The target is a MarR family transcriptional regulator from Flammeovirgaceae.

Target sequence: MEIEKLLFEVIDFISKSTKENKESVLSEDEFSKLTINQYYYLDLIDRLGKPTFTELAEVLQITKPSVSAIVNKLVDKGYIIKVQSEDDQRSYNLHVTDKGKTIIEAENKIYRAFALHIRNTLNENELTNFSIILEKILKNLPR

Starting minibinder sequence: MSESSRKIRYVKALFEFLVRLLGPGIPKETVDQFKAEIRIIREKFGDKLTPEERKDLDQAERNVEDYIPAP

Backbone model:
Amino acid sequence: MEIEKLLFEVIDFISKSTKENKESVLSEDEFSKLTINQYYYLDLIDRLGKPTFTELAEVLQITKPSVSAIVNKLVDKGYIIKVQSEDDQRSYNLHVTDKGKTIIEAENKIYRAFALHIRNTLNENELTNFSIILEKILKNLPR
Amino acid sequence: MSESSRKIRYVKALFEFLVRLLGPGIPKETVDQFKAEIRIIREKFGDKLTPEERKDLDQAERNVEDYIPAP
């Protein structure tokens, strides 16, 4: 069986499941207006734990104006708020709102359910090997 | 499932996957290929798309147009 076909089937299943779950927690208009790139930034900001614009730009290796463009869209939609940094009044920390956390949790729930399915399908040896293979792939992704 | 639905699902799901894996690191040539594929689907199926298919294709297009690559 071709790896390309298997990858598409997995990707398609996750994409469909994620869409259905997000639609259950958001209005159709709210869901349809959030792009995958905006979601990626939202999720990254949450994982970094209230980063500054500079920290986010450094992690992504993109310019601060490019970061600002995406972040400002997330602020306008109510997913992020900017909080002036206590250490530097010219700097802002980026906080994920409750609205933003709801979307992130909706997607995380699908990934946790899929991980549980994998654990229930594979024996311990298979699961160990699968994890090693995934780590190898992740370490070798182009930057 | 119709040909149009399959093509739209493929394009949308694959680009979303690449953004999750690579963030801003998707090569420009790859992004341009997705833009071209979306255009071809819209030209070939245009008025024949169901409302759901049009919604999905529009989302796929927004995803690609909103994408900011690393320099």
């Amino acid at each position: 069986m071709e790896i390309e076909k298997l990858l598409f089937e997995v990707i398609d299943f996750i994409s469909k499941s994620t869409k259905e779950n997000k639609e259950s927690v958001l209005s159709e208009d709210e869901f349809s207006k959030l792009t995958i790139n905006q979601y990626y930034y939202l999720d990254l900001i949450d994982r970094l734990g209230k980063p500054t614009f500079t920290e986010l730009a450094e992690v992504l290796q993109i310019t601060k104006p490019s970061v600002s463009a995406i972040v400002n869209k997330l602020v306008d939609k109510g997913y992020i708020i900017k909080v002036q940094s206590e250490d530097d009044q010219r700097s802002y920390n980026l906080h994920v709102t409750d609205k933003g956390k709801t979307i992130i949790e909706a997607e995380n729930k699908i990934y946790r359910a899929f991980a549980l399915h994998i654990r229930n399908t594979l024996n311990e040896n298979e699961l160990t090997n699968f994890s090693i293979i995934l780590e190898k792939i992740l370490k070798n992704l182009p930057r | 499932m119709s040909e149009s639905s399959r093509k739209i699902r493929y394009v949308k799901a694959l680009f979303e996957f690449l953004v999750r894996l690579l963030g801003p690191g998707i090569p420009k040539e790859t992004v341009d290929q997705f833009k071209a594929e979306i255009r071809i689907i819209r030209e070939k199926f245009g008025d024949k798309l169901t409302p759901e298919e049009r919604k999905d294709l529009d989302q796929a297009e927004r995803n690609v147009e909103d994408y900011i690559p690393a320099p």

All structures and outcomes here came from structure prediction, and none was measured experimentally.

## Variant 1: positions 9 and 66

With asparagine in place of the binder's Arg9 and leucine in place of Asp66, predicted affinity decreased sharply, and the starting design remained the parent. The variant could not be placed reliably on the target. Arg9, in helix 1, had formed a salt bridge with target Asp12. Asp66, in helix 3, had hydrogen-bonded to target Thr35, Asn37 and Gln38 and paired with Lys73. Losing either charge could have been responsible.

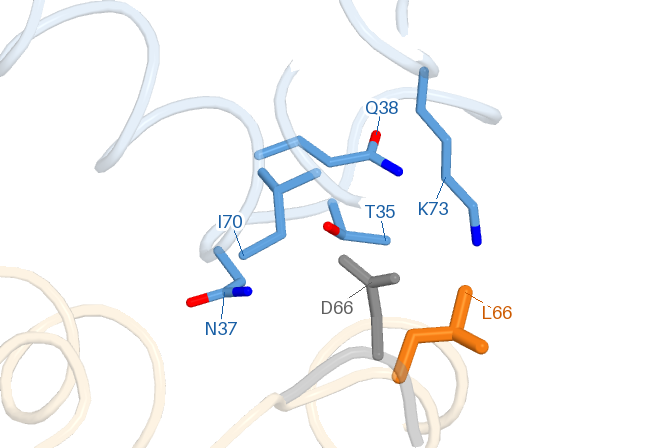
Leucine in place of Asp66 near target Thr35, Asn37, Gln38 and Lys73, with the old side chain gray, the new one orange and target residues blue. These views use one predicted model apiece and draw its polar contacts as dashes; the text follows the consensus of the predictions, so the two can differ.

## Variant 2: positions 13 and 22

Valine in place of Ala13 and arginine in place of Leu22, both in helix 1, increased predicted affinity, and this variant became the parent. Val13 packed against target Phe8 and Ile11, with more nonpolar surface than alanine had offered. Arg22 gave up leucine's contact with target Leu141, and the binder's Glu16 and Arg20 each lost a hydrogen bond. The added packing may have outweighed these losses, though neither mutation was tested alone.

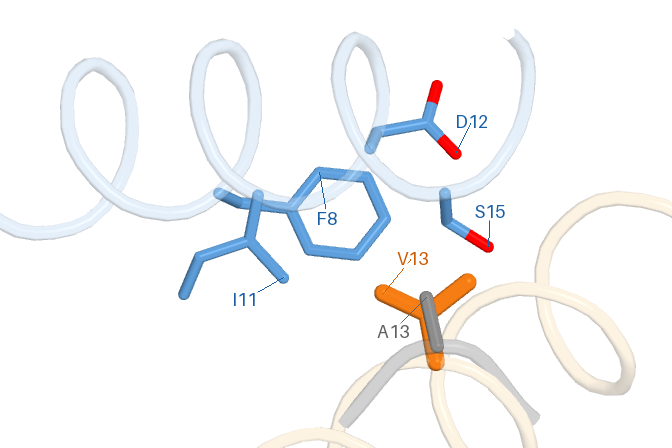
Valine in place of Ala13, with target Phe8, Ile11, Asp12 and Ser15.

## Variant 3: positions 10, 24 and 70

Valine in place of Tyr10, aspartate in place of Pro24 and glutamate in place of Ala70 gave a much weaker predicted binder, which was dropped. No convincing complex emerged. Tyr10 had rested on target Phe8, and the loop residue Pro24 on target Tyr40, Leu60 and Ile62, while Ala70 had been peripheral. Shrinking the aromatic residue and putting a charge on a hydrophobic patch were both plausible causes.

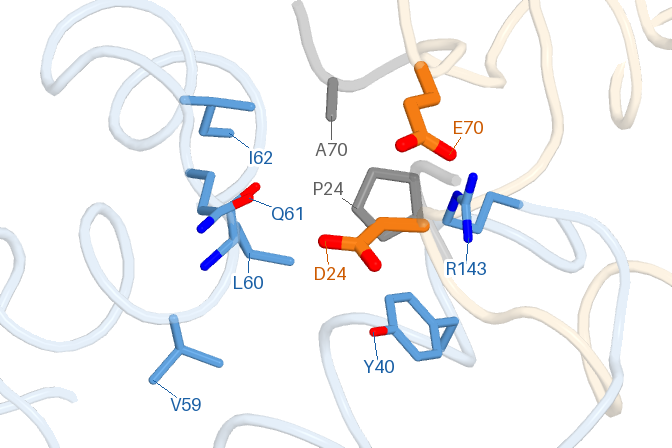
Aspartate in place of Pro24 and glutamate in place of Ala70, with target Tyr40, Leu60, Gln61 and Ile62.

## Variant 4: positions 24, 56 and 67

Predicted affinity decreased with valine in place of Pro24, glutamate in place of Asp56 and phenylalanine in place of Tyr67, so the parent was kept. Of proline's three target partners, Val24 retained only Leu60. Glu56 preserved the salt bridge to target Lys19, and Phe67 gained packing on target Asn37. The reduced contact at position 24 seemed the likeliest cost.

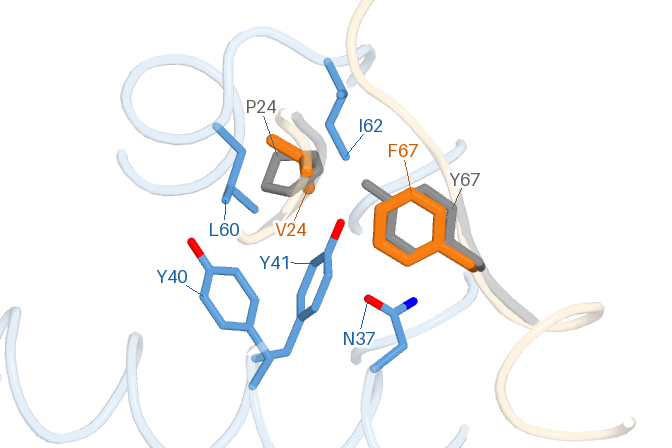
Valine in place of Pro24 and phenylalanine in place of Tyr67, with target Asn37, Tyr40, Leu60 and Ile62.

## Variant 5: positions 14 and 62

A variant with isoleucine in place of Leu14 and leucine in place of Arg62 was expected to be a stronger binder and became the parent. In helix 1, Ile14 packed on target Phe8, which leucine had only grazed. In helix 3, Leu62 exchanged arginine's hydrogen bond to the backbone of target Ser32 for packing on Thr35. Either new nonpolar contact could have helped.

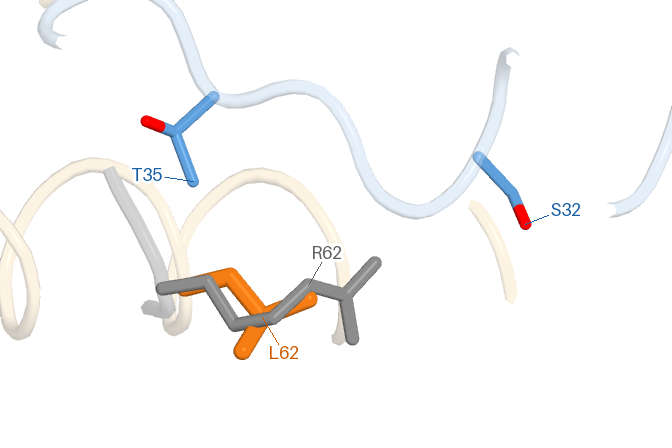
Leucine in place of Arg62, with target Ser32 and Thr35.

## Variant 6: positions 16 and 67

Methionine in place of both Glu16 and Tyr67 greatly decreased predicted affinity, and the mutations were discarded. The binding geometry became uncertain. Glu16 had lain against target Ile36, whereas Tyr67, in the final loop, had hardly reached target Asn37. Methionine can also pack against isoleucine, so these contacts did not explain a loss this large.

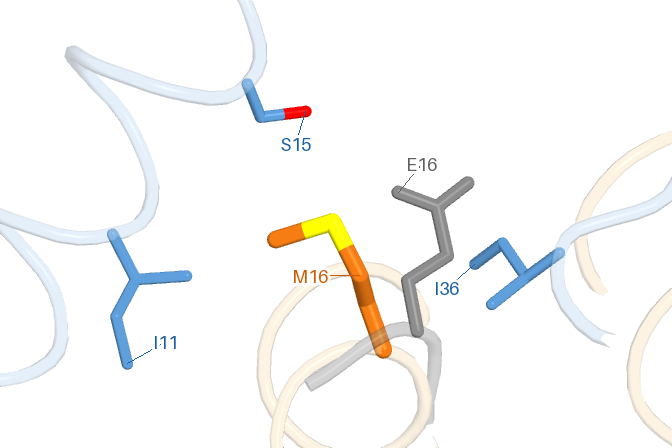
Methionine in place of Glu16, with target Ile11, Ser15 and Ile36.

## Variant 7: positions 15, 66 and 70

With threonine in place of Phe15, serine in place of Asp66 and lysine in place of Ala70, the design was expected to be a far weaker binder and was set aside. It had no dependable placement on the target. Threonine offered less surface than Phe15 for covering target Ile36, and serine could not reproduce the salt bridge to target Lys73. The three mutations' effects could not be separated.

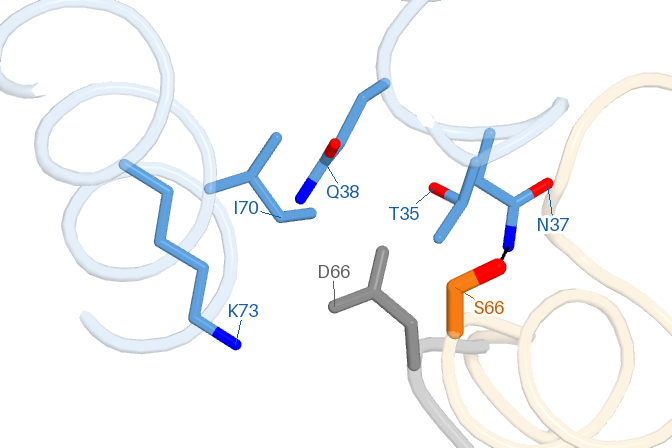
Serine in place of Asp66, with target Thr35, Asn37, Gln38 and Lys73.

## Variant 8: position 15

Tryptophan in place of Phe15 decreased predicted affinity, and phenylalanine was retained. The original ring had packed on target Ile36, but the larger indole made only marginal contact. The binder's Lys12 also came near the like-charged target Lys19. This helix 1 position appeared to depend on fit more than on bulk.

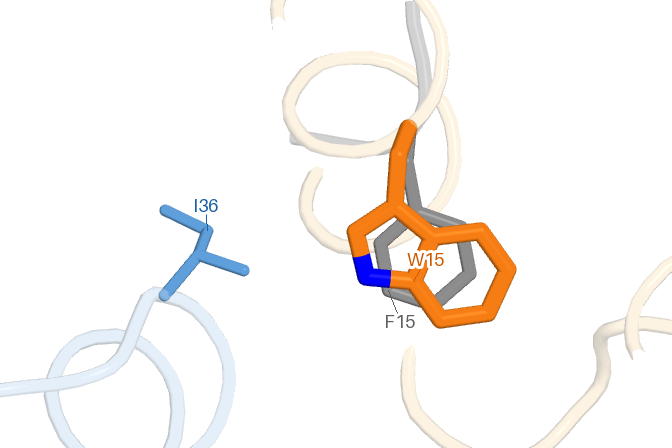
Tryptophan in place of Phe15, with target Ile36.

## Variant 9: position 36

Glutamate in place of the binder's Ala36 left predicted affinity about the same, and the parent stood. Neither side chain made steady contact with the target from this helix 2 site. The salt bridge between binder Lys55 and target Glu28 disappeared at no evident cost.

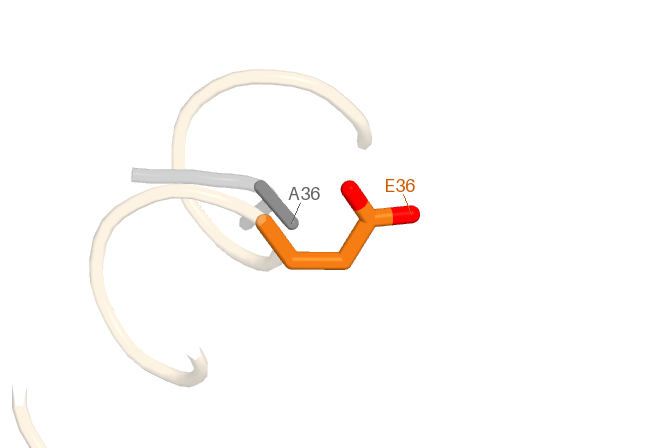
Glutamate in place of Ala36, with no target residue close enough to be drawn.

## Variant 10: position 20

Predicted affinity decreased steeply with histidine in place of Arg20, which was not carried forward. Arginine had reached from helix 1 to form a salt bridge with target Glu107, despite lying near the positive Lys22. The shorter, mostly neutral histidine packed on target Ile36, Tyr39 and Tyr111 but lost that bridge, and binder Ile14 lost its packing on target Phe8. Aromatic contacts apparently could not substitute for the charge pair.

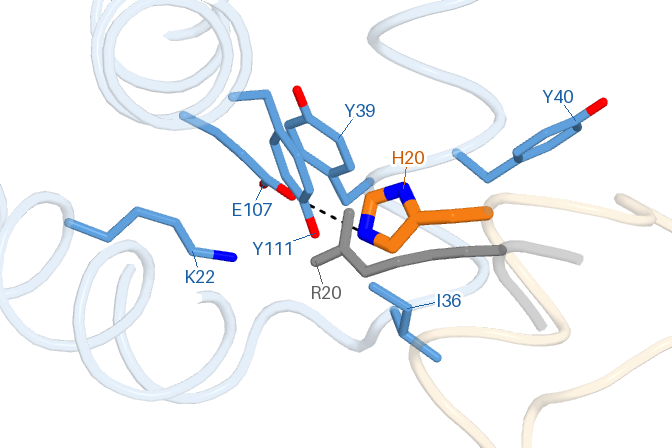
Histidine in place of Arg20, with target Lys22, Ile36, Tyr39, Glu107 and Tyr111.

## Variant 11: positions 21 and 62

Methionine in place of both Leu21 and Leu62 made little difference to predicted affinity, so the leucines stayed. Met21 kept the contact with target Leu141, and Met62 kept target Thr35 while also reaching Lys33. Both sites seemed to accept a flexible hydrophobic side chain of similar size.

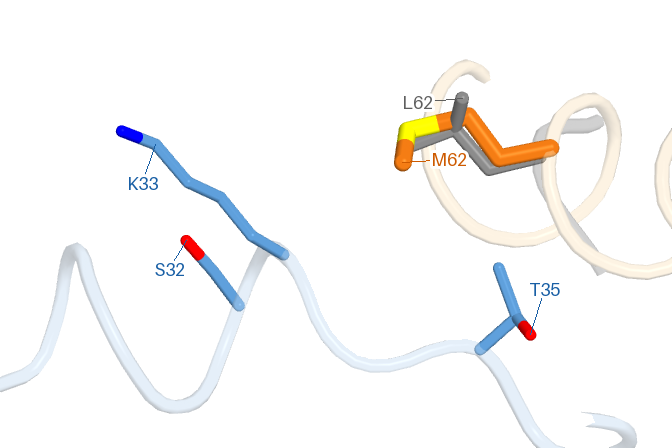
Methionine in place of Leu62, with target Ser32, Lys33 and Thr35.

## Variant 12: position 17

Isoleucine in place of Phe17 gave a weaker predicted binder and was not adopted. Both residues packed on target Ile11, but binder Ile14 no longer packed on target Phe8. New contacts elsewhere, including a salt bridge from binder Arg9 to target Glu9, did not compensate. The smaller, branched side chain may have altered how helix 1 was seated.

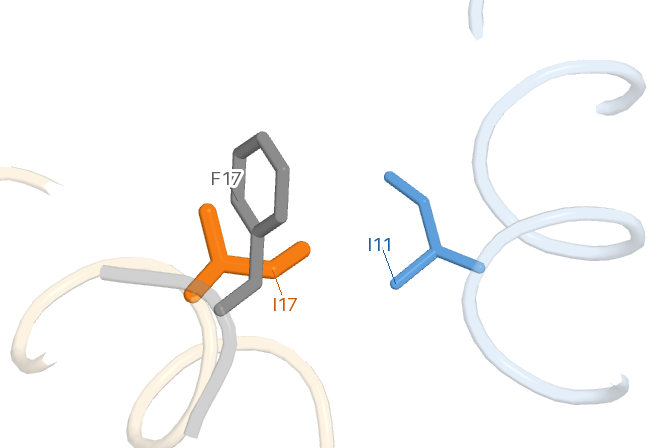
Isoleucine in place of Phe17, with target Ile11.

## Variant 13: position 30

With isoleucine in place of Thr30, predicted affinity was essentially unchanged, and the parent was kept. This helix 2 position had no consistent target contact before or after, so the extra hydrophobic surface presumably had no partner there.

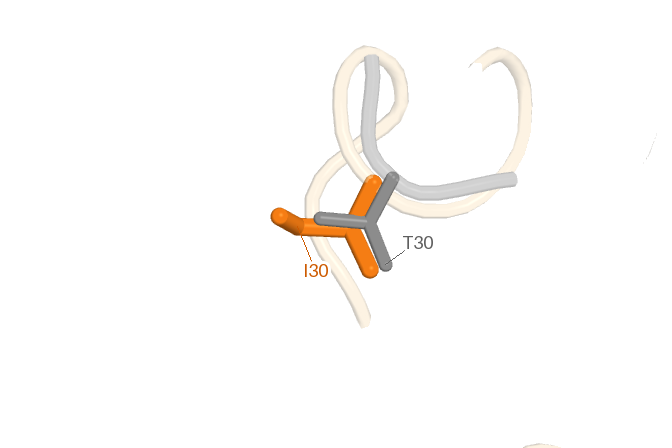
Isoleucine in place of Thr30, with no target residue within drawing range.

## Variant 14: positions 4, 13 and 37

Arginine in place of Ser4, alanine in place of Val13 and glutamine in place of Glu37 decreased predicted affinity, and the variant was dropped. Binder positions 4 and 37 stayed clear of the interface. Ala13 lost valine's packing on target Phe8 and Ile11, a possible cause in this background, although indirect effects of the two charge changes could not be excluded.

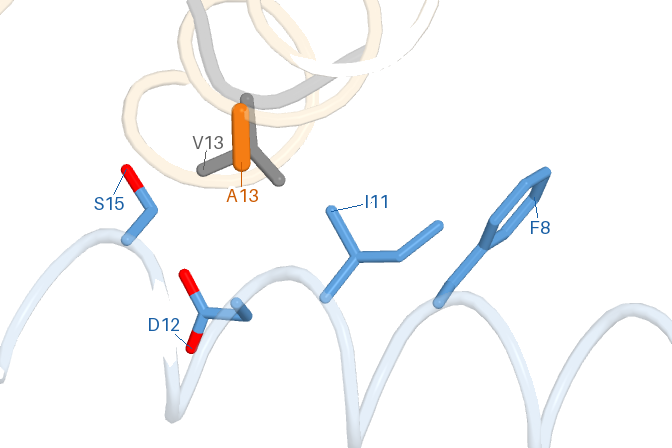
Alanine in place of Val13, with target Phe8, Ile11, Asp12 and Ser15.

## Variant 15: positions 6, 13 and 45

Tyrosine in place of Arg6, alanine in place of Val13 and tryptophan in place of Phe45 produced a stronger predicted binder, which became the parent. Unlike arginine, Tyr6 engaged the target, packing on Phe8. Ala13 again made only light contact, and Trp45 in helix 2 made no steady contact. Valine was therefore dispensable here, perhaps because Tyr6 covered Phe8 from another turn of helix 1.

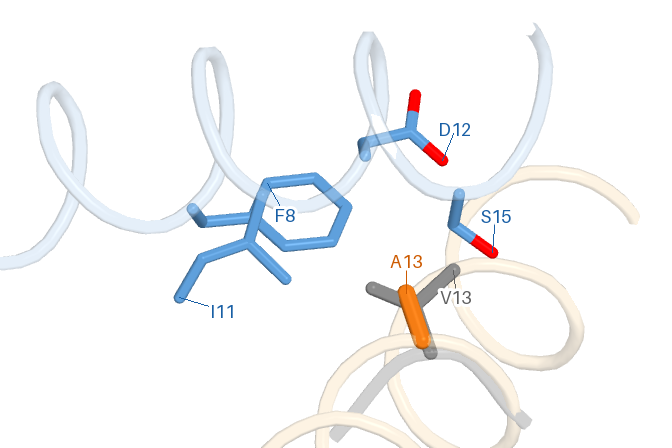
Alanine in place of Val13, beside target Phe8, Ile11, Asp12 and Ser15.

## Variant 16: positions 16 and 66

A large decrease in predicted affinity followed from alanine in place of Glu16 and arginine in place of Asp66, and neither was kept. The complex could not be modelled with confidence. Alanine removed the side chain that had hydrogen-bonded to target Ser15 and packed on Ile36. Arginine put a positive charge where aspartate had paired with target Lys73, probably a poor match, though its effect was not isolated.

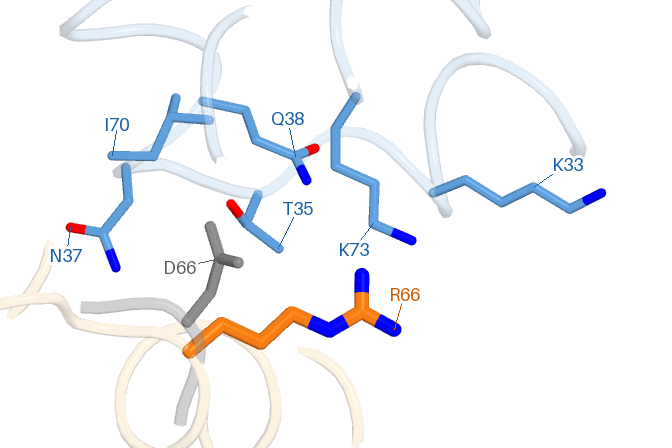
Arginine in place of Asp66, with target Thr35, Asn37, Gln38 and Lys73.

## Variant 17: position 9

With phenylalanine in place of Arg9, the design was expected to be a much weaker binder, so arginine stayed. The ring packed on target Phe8, Ile11 and Asp12 but could not form the salt bridge to Asp12. Further along helix 1, Glu16 lost its hydrogen bond to target Ser15 and Phe17 its packing on target Ile11. As in variant 1, the result suggested that Arg9 helped to position this helix.

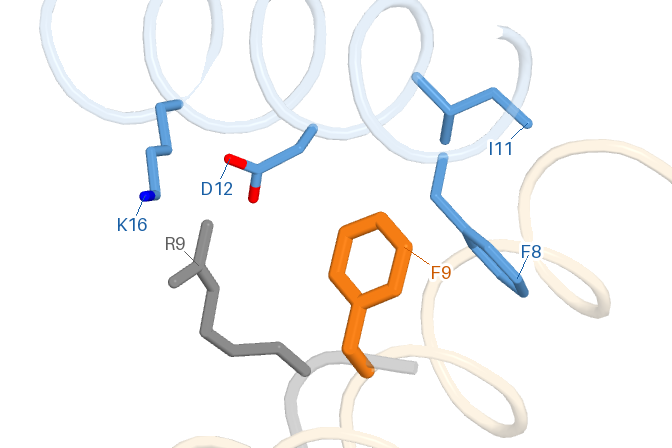
Phenylalanine in place of Arg9, with target Phe8, Ile11, Asp12 and Lys16.

## Variant 18: position 7

Predicted affinity held roughly steady with alanine in place of Lys7, and the parent was retained. Although this position lay in helix 1, neither residue touched the target consistently, which probably explained why the charge could be removed.

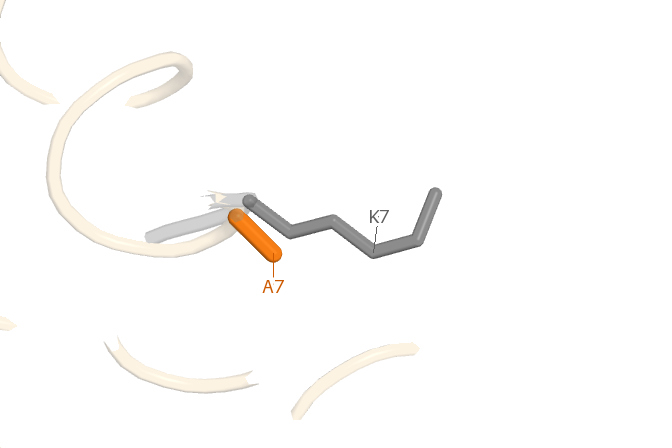
Alanine in place of Lys7, with no target residue near enough to be shown.

## Variant 19: position 12

Tyrosine in place of Lys12 increased predicted affinity and was carried forward. Lysine had only brushed target Ser15, whereas the ring packed on target Lys19, likely benefiting from its aliphatic stretch without bringing a like charge. Binder Arg9 gained a hydrogen bond to target Ser15, and both Arg9 and Ala13 packed on target Asp12. The bridge from binder Lys55 to target Glu28 was lost.

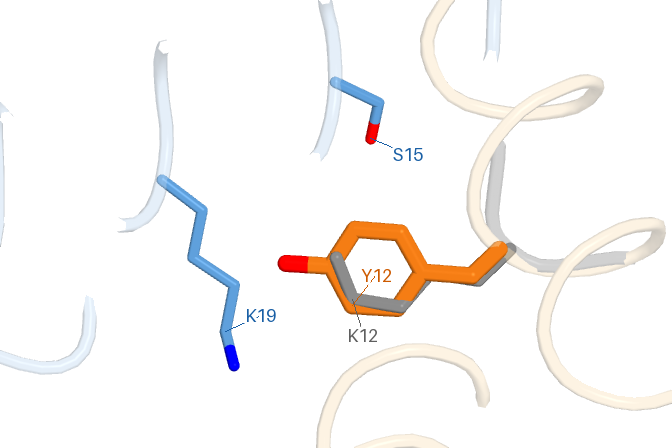
Tyrosine in place of Lys12, with target Ser15 and Lys19.

## The resulting design and the target's preferences

Variant 19 was the best overall, with a confidently modelled interface and much higher predicted affinity than the starting design. It carried the mutations to Tyr6, Tyr12, Ile14, Arg22, Trp45 and Leu62, with position 13 back at alanine.

Final sequence: MSESSYKIRYVYAIFEFLVRLRGPGIPKETVDQFKAEIRIIREKWGDKLTPEERKDLDQAELNVEDYIPAP

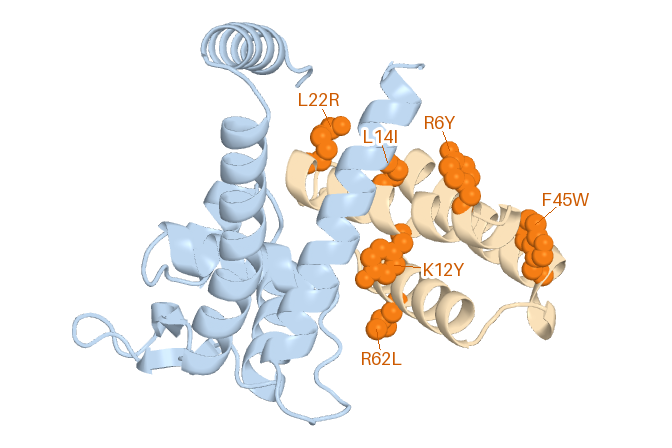
The final complex, with the target pale blue, the binder pale orange and side chains that differ from the start as orange spheres.

The predictions favored aromatic and aliphatic cover of target Phe8 and Ile11, supplied by binder Tyr6, Tyr10, Ile14 and Phe17. They also favored phenylalanine at binder position 15 against target Ile36, and tyrosine at 12 against target Lys19. Leucine or methionine suited position 62 beside target Thr35.

Single mutations supported keeping arginine at binder positions 9 and 20, opposite target Asp12 and Glu107. The case for Asp66 at target Thr35, Asn37, Gln38 and Lys73, for Glu16 at target Ser15 and Ile36, and for Pro24 on target Leu60 and Ile62 was less direct: every replacement lowered predicted affinity, but always alongside other mutations.

The predictions argued against trading these salt bridges for ring packing, enlarging Phe15 to tryptophan or reducing Phe17 to isoleucine. Mutations at binder positions 7, 30 and 36, away from the interface, offered no predicted gain.